A tryptophan on a helix is the landmark of this site. It is the largest aromatic side chain a protein can offer, and around it lie isoleucines, a methionine and a scatter of charged residues. The target is a WYL domain-containing protein from Actinomycetes, and the binder is a small helical protein of 94 residues. Nothing here has been measured: the structures and the effects of every mutation are computed, so read each one as a prediction.

Target sequence: MSCVEPTGDPVHRPEGFDLAESWREIADEVDRRRTPLEIQAICVPHGIGLLRMGLGDRLEVGGSTADGRIEVVIRGYNEHTLAGELAGLIEWLEVTGPPGVRDHLASIGNALVERYG

Starting binder sequence: SEELRRLKRRFGRYAEKYFEGEGLSEEEFEEMVELGRRIAREDAEWLRDQVRNLLYYARDMVRLPEVFELDDDAYEMYVRQFKKLVEIARAAEQ

The tryptophan is W23 of the target. Near it on the target are L19, S22, E25 and I26; further along come I48, G49, R52 and M53, then a strand region with V61, S64 and I70. The binder meets this surface mostly with its third helix, helped by F19 on helix 1, the loop around F68 and several residues of helix 4. Each round tries a change on the baseline, the best design so far. At each heading, pause and guess the outcome before reading on.

## Round 1: D60->S

Carrying D60->S, the complex with the target is predicted to be far less stable than the baseline. D60 sits on the binder's helix 3, where it forms a salt bridge with the target's R52 and rests against V61. With S60, the model finds no placement it can trust. A likely reason is charge: serine is neutral and cannot replace the salt bridge to R52. The baseline keeps D60.

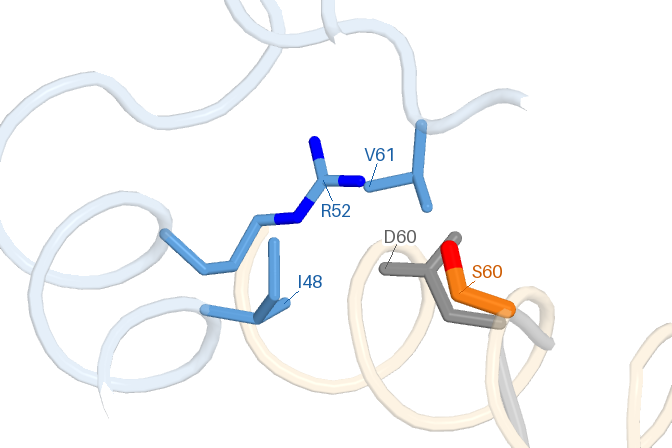
The binder's D60->S mutation laid onto the earlier pose, with the old side chain in gray, the new one in orange and target residues I48, R52 and V61 in blue. In every panel, a dashed line is a polar contact in that particular model; some don't hold up in repeat predictions, and the text doesn't count them.

## Round 2: F68->L

Variant F68->L behaves, in the prediction, as a badly compromised binder. F68 lies in the binder's loop after helix 3, and its ring covers the target's I48 and I70. Leucine is also greasy, yet the modelled complex loses its reliable pose. Leucine is smaller and has no aromatic ring, so it probably fills this spot less well. The mutation is dropped.

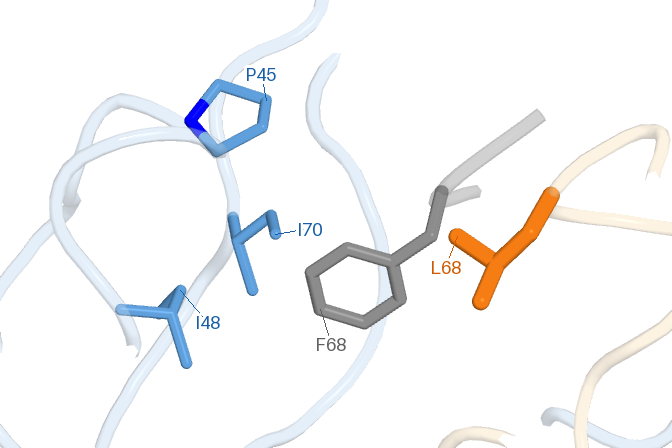
The binder's F68->L mutation laid onto the earlier pose, beside target residues P45, I48 and I70.

## Round 3: N53->E

Scored: N53->E. Predicted verdict: a large loss. N53, on the binder's helix 3, makes only light contact with the target's R52, M53, G56 and D57. E53 leaves the model without a dependable pose. The new negative charge might be unwelcome near D57, but R52 is just as close and should attract it, so the contacts don't settle the matter. N53 stays in the baseline.

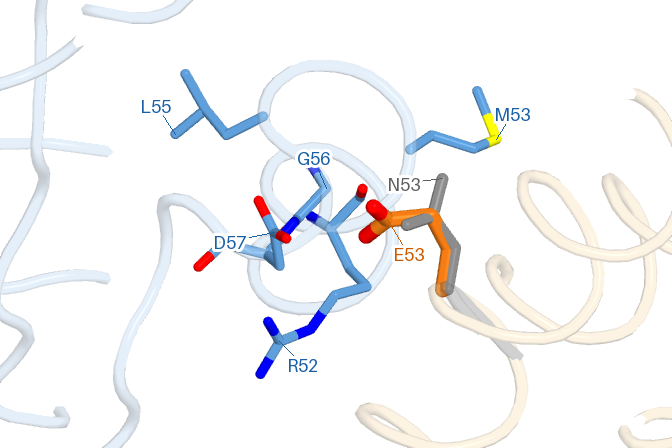
The binder's N53->E mutation laid onto the earlier pose, near target residues R52, M53, G56 and D57.

## Round 4: R59->H

If R59->H is introduced, the predicted verdict for binding is severe impairment. R59 is on the binder's helix 3, and its long side chain lies against the target's W23. With H59, that contact can no longer be read, because no convincing pose emerges. Histidine is shorter than arginine, so it may cover less of the tryptophan. The baseline is unchanged.

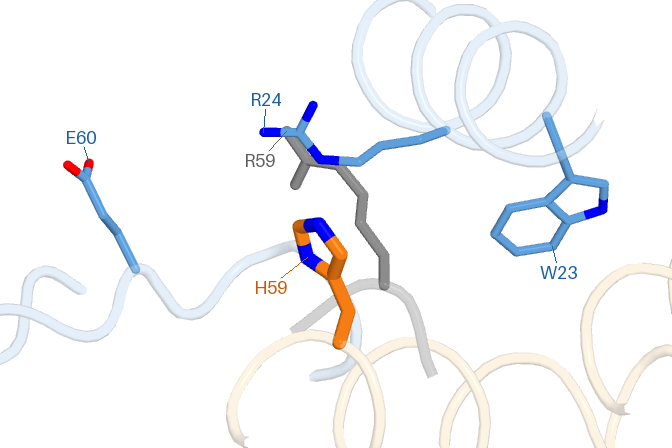
The binder's R59->H mutation, shown with target residues W23, R24 and E60.

## Round 5: R63->K

With R63->K in place, the target is predicted to be engaged about as well as by the baseline. R63, near the end of the binder's helix 3, uses its side chain to hydrogen-bond to the backbone of the target's V61, and K63 does the same. Both side chains are long and positively charged, which probably explains why the swap is tolerated. Elsewhere, the binder's D72 picks up a salt bridge with the target's R13, but no overall gain is predicted. A tie does not replace the baseline, so R63 remains.

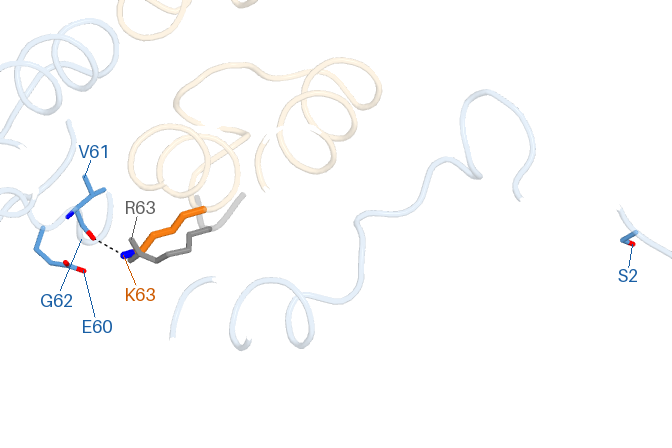
The binder's R63->K mutation, shown with target residues S2, E60, V61 and G62.

## Round 6: F19->A

Carrying F19->A, the complex appears far less stable than the baseline in the prediction. F19 is the main contact from the binder's helix 1, with its ring set against the target's G49, R52 and M53. A19 gives no pose worth trusting. Alanine is a single methyl group, so the likely problem is size: most of the surface that met the target is gone. F19 is kept.

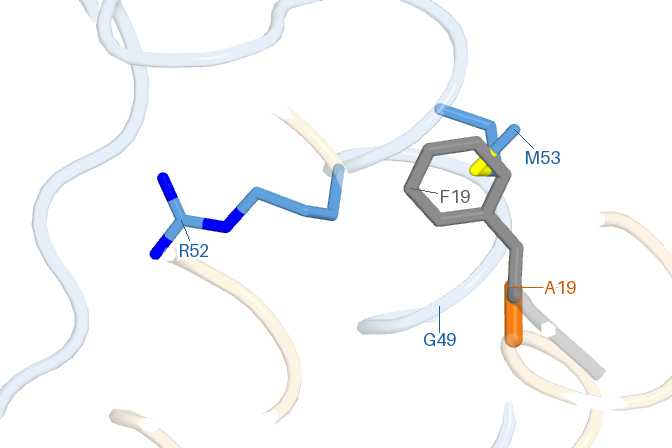
The binder's F19->A mutation, shown with target residues G49, R52 and M53.

## Round 7: E16->K

Variant E16->K is predicted to behave as a binder equivalent to the baseline. E16, one helical turn before F19, only grazes the target's M53, and K16 does no more. The mutation reverses the charge, but M53 is neutral, so there is little for either charge to gain or lose. The binder's L55 also loses its contact with the target's I26, at no visible cost overall. E16 stays in the baseline.

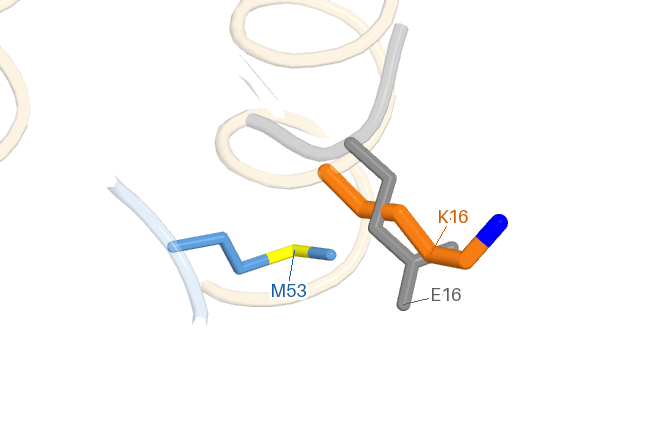
The binder's E16->K mutation, shown with target residue M53.

## Round 8: F68->Y

Scored: F68->Y. Predicted verdict: a large loss. This is the loop position from round 2, where F68 covers the target's I48 and I70. Tyrosine keeps the ring that leucine lacked, yet the model again fails to settle on a pose. What tyrosine adds is a polar hydroxyl group, which may sit poorly against two isoleucines. F68 stays.

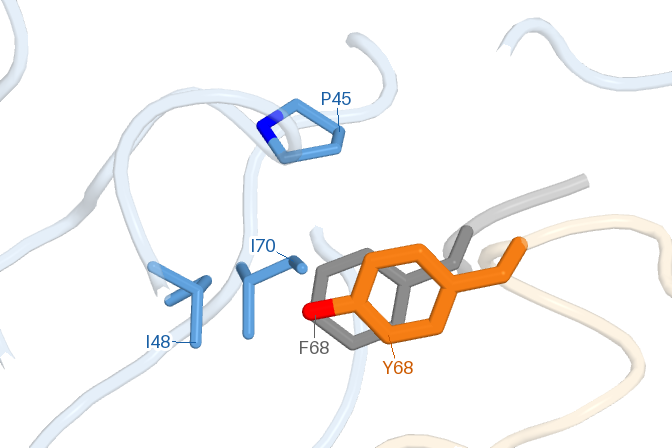
The binder's F68->Y mutation, shown with target residues P45, I48 and I70.

## Round 9: L55->I/Y56->R

If L55->I/Y56->R is introduced, the predicted verdict for binding is improvement. Both positions are on the binder's helix 3. L55 touches the target's W23 and I26, while I55 keeps only W23. Y56 lies against W23, R52 and D57; R56 gives up W23 and stays beside the other two.

R56 now has a like charge nearby in the target's R52 and an opposite charge in D57. These contacts don't explain the gain, and because the mutations arrive together, neither can be credited alone. Both are carried forward: the baseline now has I55 and R56.

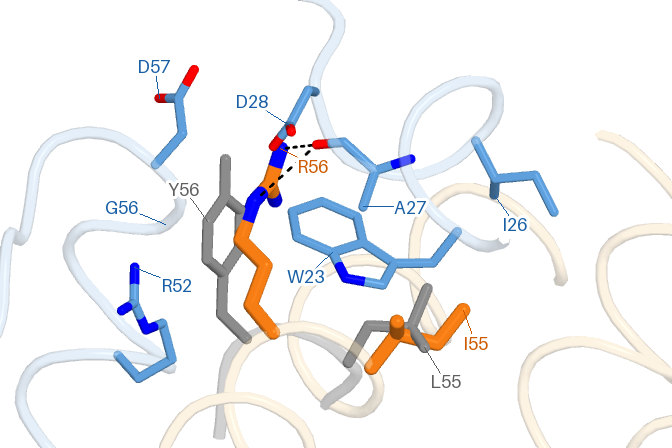
The binder's L55->I/Y56->R mutations, shown with target residues W23, I26, R52 and D57.

## Round 10: R52->F/R59->A

With R52->F/R59->A in place, the target is predicted to be engaged far worse than by the baseline. Both residues are on the binder's helix 3. The binder's R52 only brushes the target's I26 and A27, while F52 reaches V30. In this baseline R59 lies on W23 and forms a salt bridge with D28, though it is also close to the target's like-charged R52. A59 still touches W23 but cannot form the salt bridge.

Elsewhere the binder's L64 gains contact with the target's I70, and its E93 comes near the like-charged E29. The lost charge pairing with D28 may contribute, but the two mutations cannot be separated. Neither is kept.

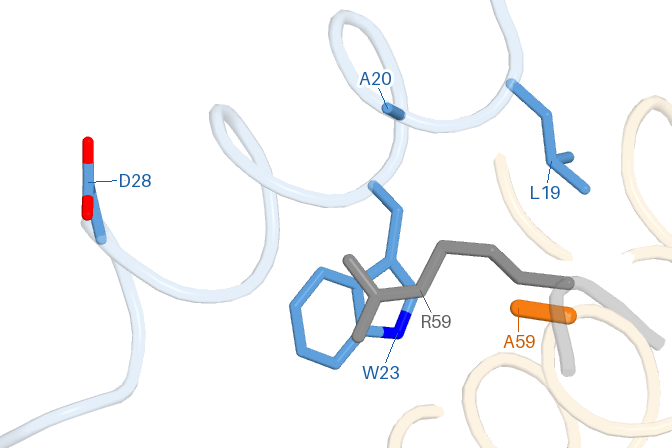
The R59->A part of the double mutation in the binder, shown with target residues L19, A20, W23 and D28.

## Round 11: V67->S

Carrying V67->S, the complex is predicted to be more stable than the baseline. V67 is in the binder's loop, against the target's I70. S67 keeps that contact and adds a hydrogen bond to the target's S64. A small polar side chain probably suits this spot because it has a polar neighbor to pair with, which valine could not do.

Other contacts appear as well: the binder's N53 now rests on the target's R52 and G56, and its R63 hydrogen-bonds to the backbone of G62. S67 joins the baseline.

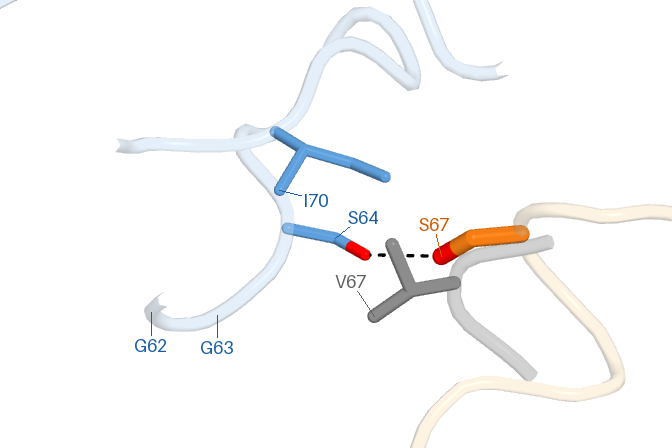
The binder's V67->S mutation, shown with target residues G62, G63, S64 and I70.

## Round 12: K83->F

Variant K83->F behaves as a severely compromised binder in the prediction. K83 is on the binder's helix 4 and makes only slight contact with the target's L19. An aromatic ring might be expected to welcome a leucine, yet F83 yields no credible pose. So slight a contact doesn't explain so large a drop. K83 remains in the baseline.

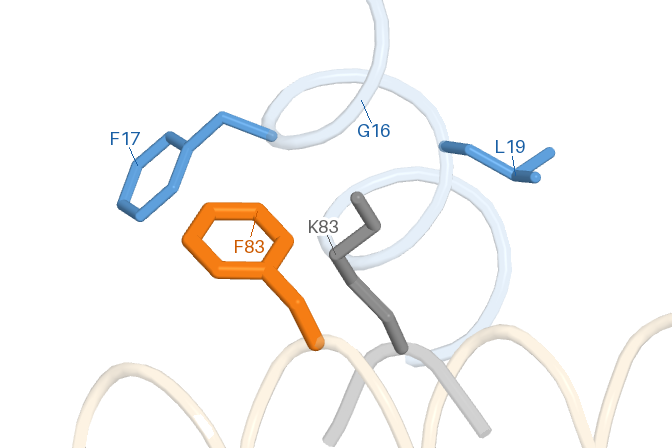
The binder's K83->F mutation, shown with target residues G16, F17 and L19.

## Round 13: P65->L

Scored: P65->L. Predicted verdict: a large loss. P65 is in the binder's loop just after helix 3, where it leans on the target's R13. With L65, the model no longer commits to a pose. Leucine is nonpolar too, so a change in polarity is not an obvious culprit, and the single contact with R13 leaves the size of the loss unexplained. P65 stays.

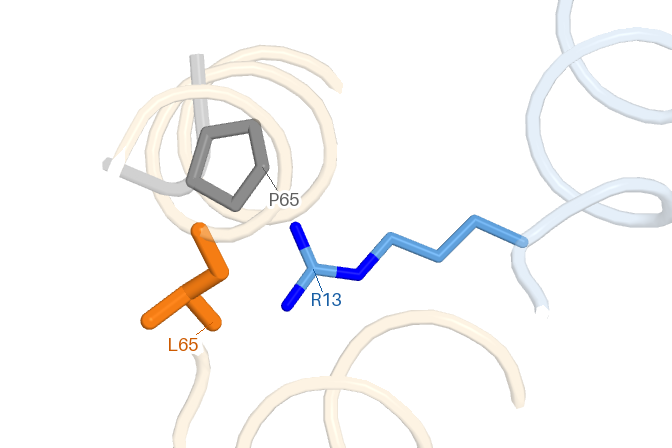
The binder's P65->L mutation laid onto the earlier pose, near target residue R13.

## Round 14: F19->E

If F19->E is introduced, the predicted verdict for binding is severe impairment. F19 still holds its place against the target's G49, R52 and M53. A glutamate could in principle pair with R52, but E19 gives no trustworthy pose. As with alanine in round 6, the aromatic ring is gone, and whatever the new charge offers does not appear to make up for it. The baseline keeps F19.

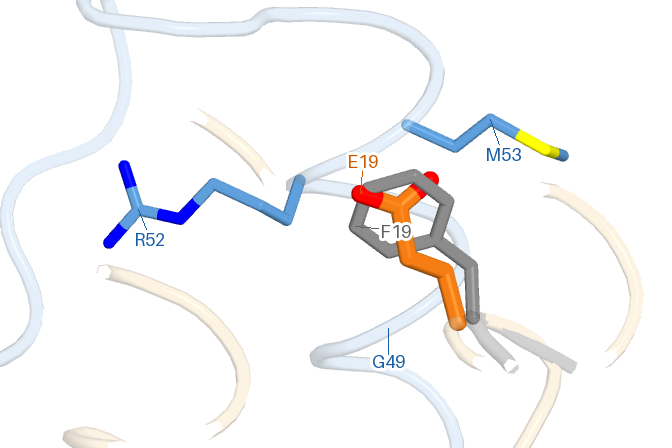
The binder's F19->E mutation laid onto the earlier pose, beside target residues G49, R52 and M53.

## Round 15: E66->D

With E66->D in place, the target is predicted to be engaged far worse than by the baseline. E66 is in the binder's loop and has only faint contact with the target's V4 and E5. Aspartate carries the same charge on a slightly shorter side chain, yet the modelled pose becomes unreliable. The contacts offer no explanation for a loss this large. E66 is retained.

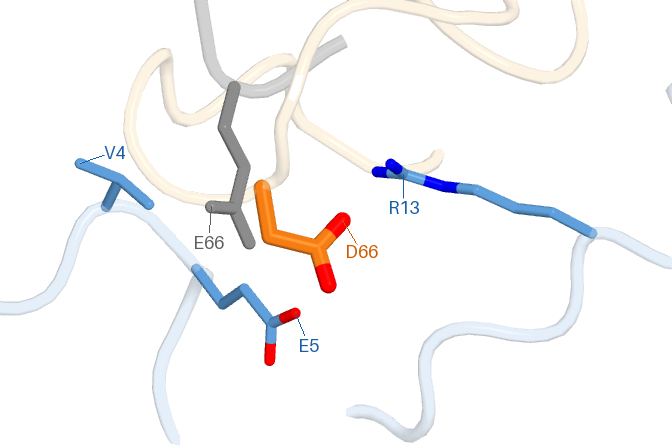
The binder's E66->D mutation laid onto the earlier pose, near target residues V4, E5 and R13.

## Round 16: L70->D

Carrying L70->D, the complex is predicted to be far less stable than the baseline. L70, also in the binder's loop, lightly touches the target's R13. An aspartate there might look attractive, since it could pair with that arginine, but no solid pose results. The faint starting contact doesn't account for the result. L70 stays.

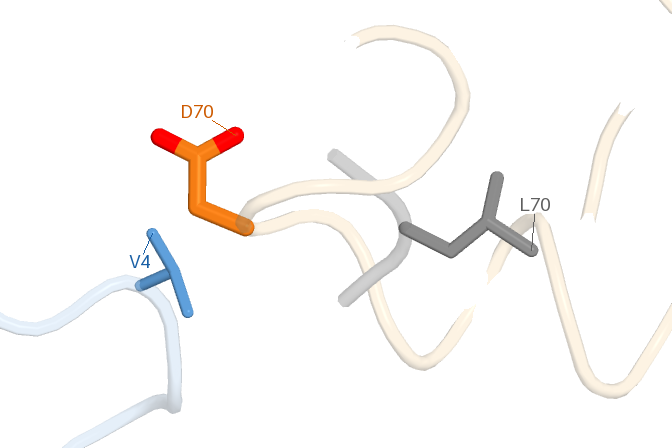
The binder's L70->D mutation laid onto the earlier pose, near target residue V4.

## Round 17: R52->M

Variant R52->M is predicted to behave as an improved binder. The binder's R52, on helix 3, has only a weak contact with the target's E29. M52 instead lies against W23 and I26. Methionine is nonpolar, which probably suits it to these two greasy neighbors better than a charged arginine.

The binder's F82 also gains contact with the target's S22 and W23, while P65 lets go of R13. M52 is carried forward into the baseline.

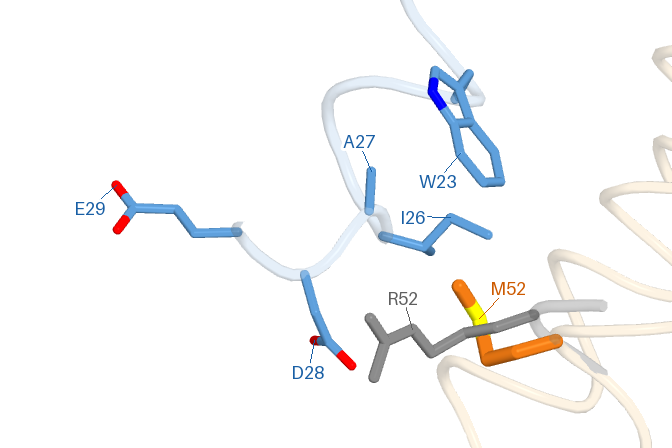
The binder's R52->M mutation, shown with target residues W23, I26, D28 and E29.

## Round 18: Y57->L

Scored: Y57->L. Predicted verdict: a large loss. Y57 is on the binder's helix 3, against the target's I48 and G49. L57 still reaches both, so this position keeps its partners. The losses are elsewhere: the binder's D60 no longer touches I48, and F82 no longer touches W23. Leucine lacks tyrosine's aromatic ring and may fill the space less well, though the contacts only partly support that reading. Y57 stays.

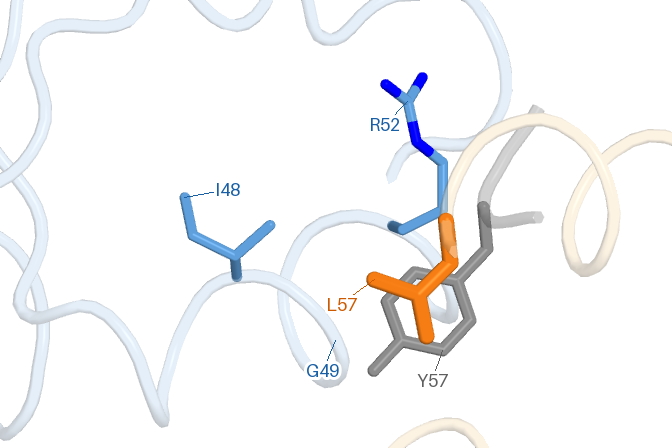
The binder's Y57->L mutation, shown with target residues I48, G49 and R52.

## The best design

The best design overall is the baseline set in round 17. It differs from the start by L55->I, Y56->R, V67->S and R52->M, and it is predicted to bind far better than the starting design.

Final binder sequence: SEELRRLKRRFGRYAEKYFEGEGLSEEEFEEMVELGRRIAREDAEWLRDQVMNLIRYARDMVRLPESFELDDDAYEMYVRQFKKLVEIARAAEQ

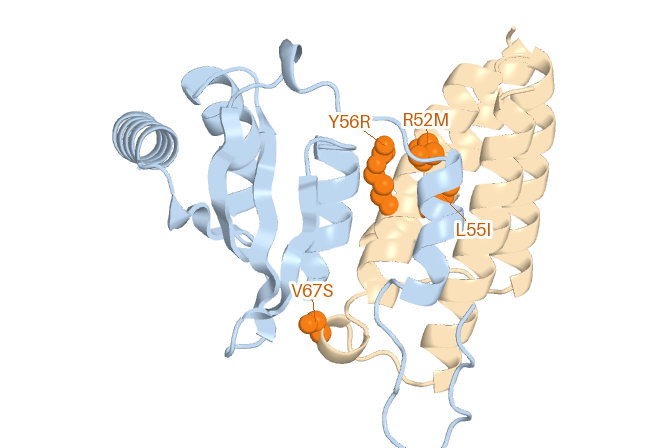
The whole final complex, with the target in pale blue, the binder in pale orange and the side chains that differ from the start as orange spheres.

## What this target wants from a binder

The predictions favor a binder whose third helix covers W23 and I26 with nonpolar side chains. M52 and I55 do this in the final model, and R59 also lies along W23. Methionine at 52 is supported by a round of its own. Phenylalanine there failed, but only alongside R59->A, so it has not been judged alone. Histidine at 59 did fail alone.

Aromatic rings matter at three binder positions. F19 meets G49, R52 and M53, and neither alanine nor glutamate replaces it. F68 covers I48 and I70, where both leucine and tyrosine are predicted to fail, so the favored side chain is aromatic without a hydroxyl. Y57 sits on I48 and G49, and leucine is a poor substitute.

Polar groups pay where they have a partner. D60 pairs with the target's R52, and neutral serine is predicted to cost a great deal. S67 bonds to S64 while still touching I70. At position 63, a long positive side chain that reaches the backbone of V61 is enough, whether arginine or lysine. R56 came in together with I55, so the favorable evidence belongs to the pair.

The predictions also advise against disturbing N53, P65, E66, L70 and K83. The one replacement tried at each was strongly unfavorable, even though their direct contacts are modest and don't show why. E16 is more forgiving, since lysine does equally well there. A light contact, then, is no promise that a position is free to change.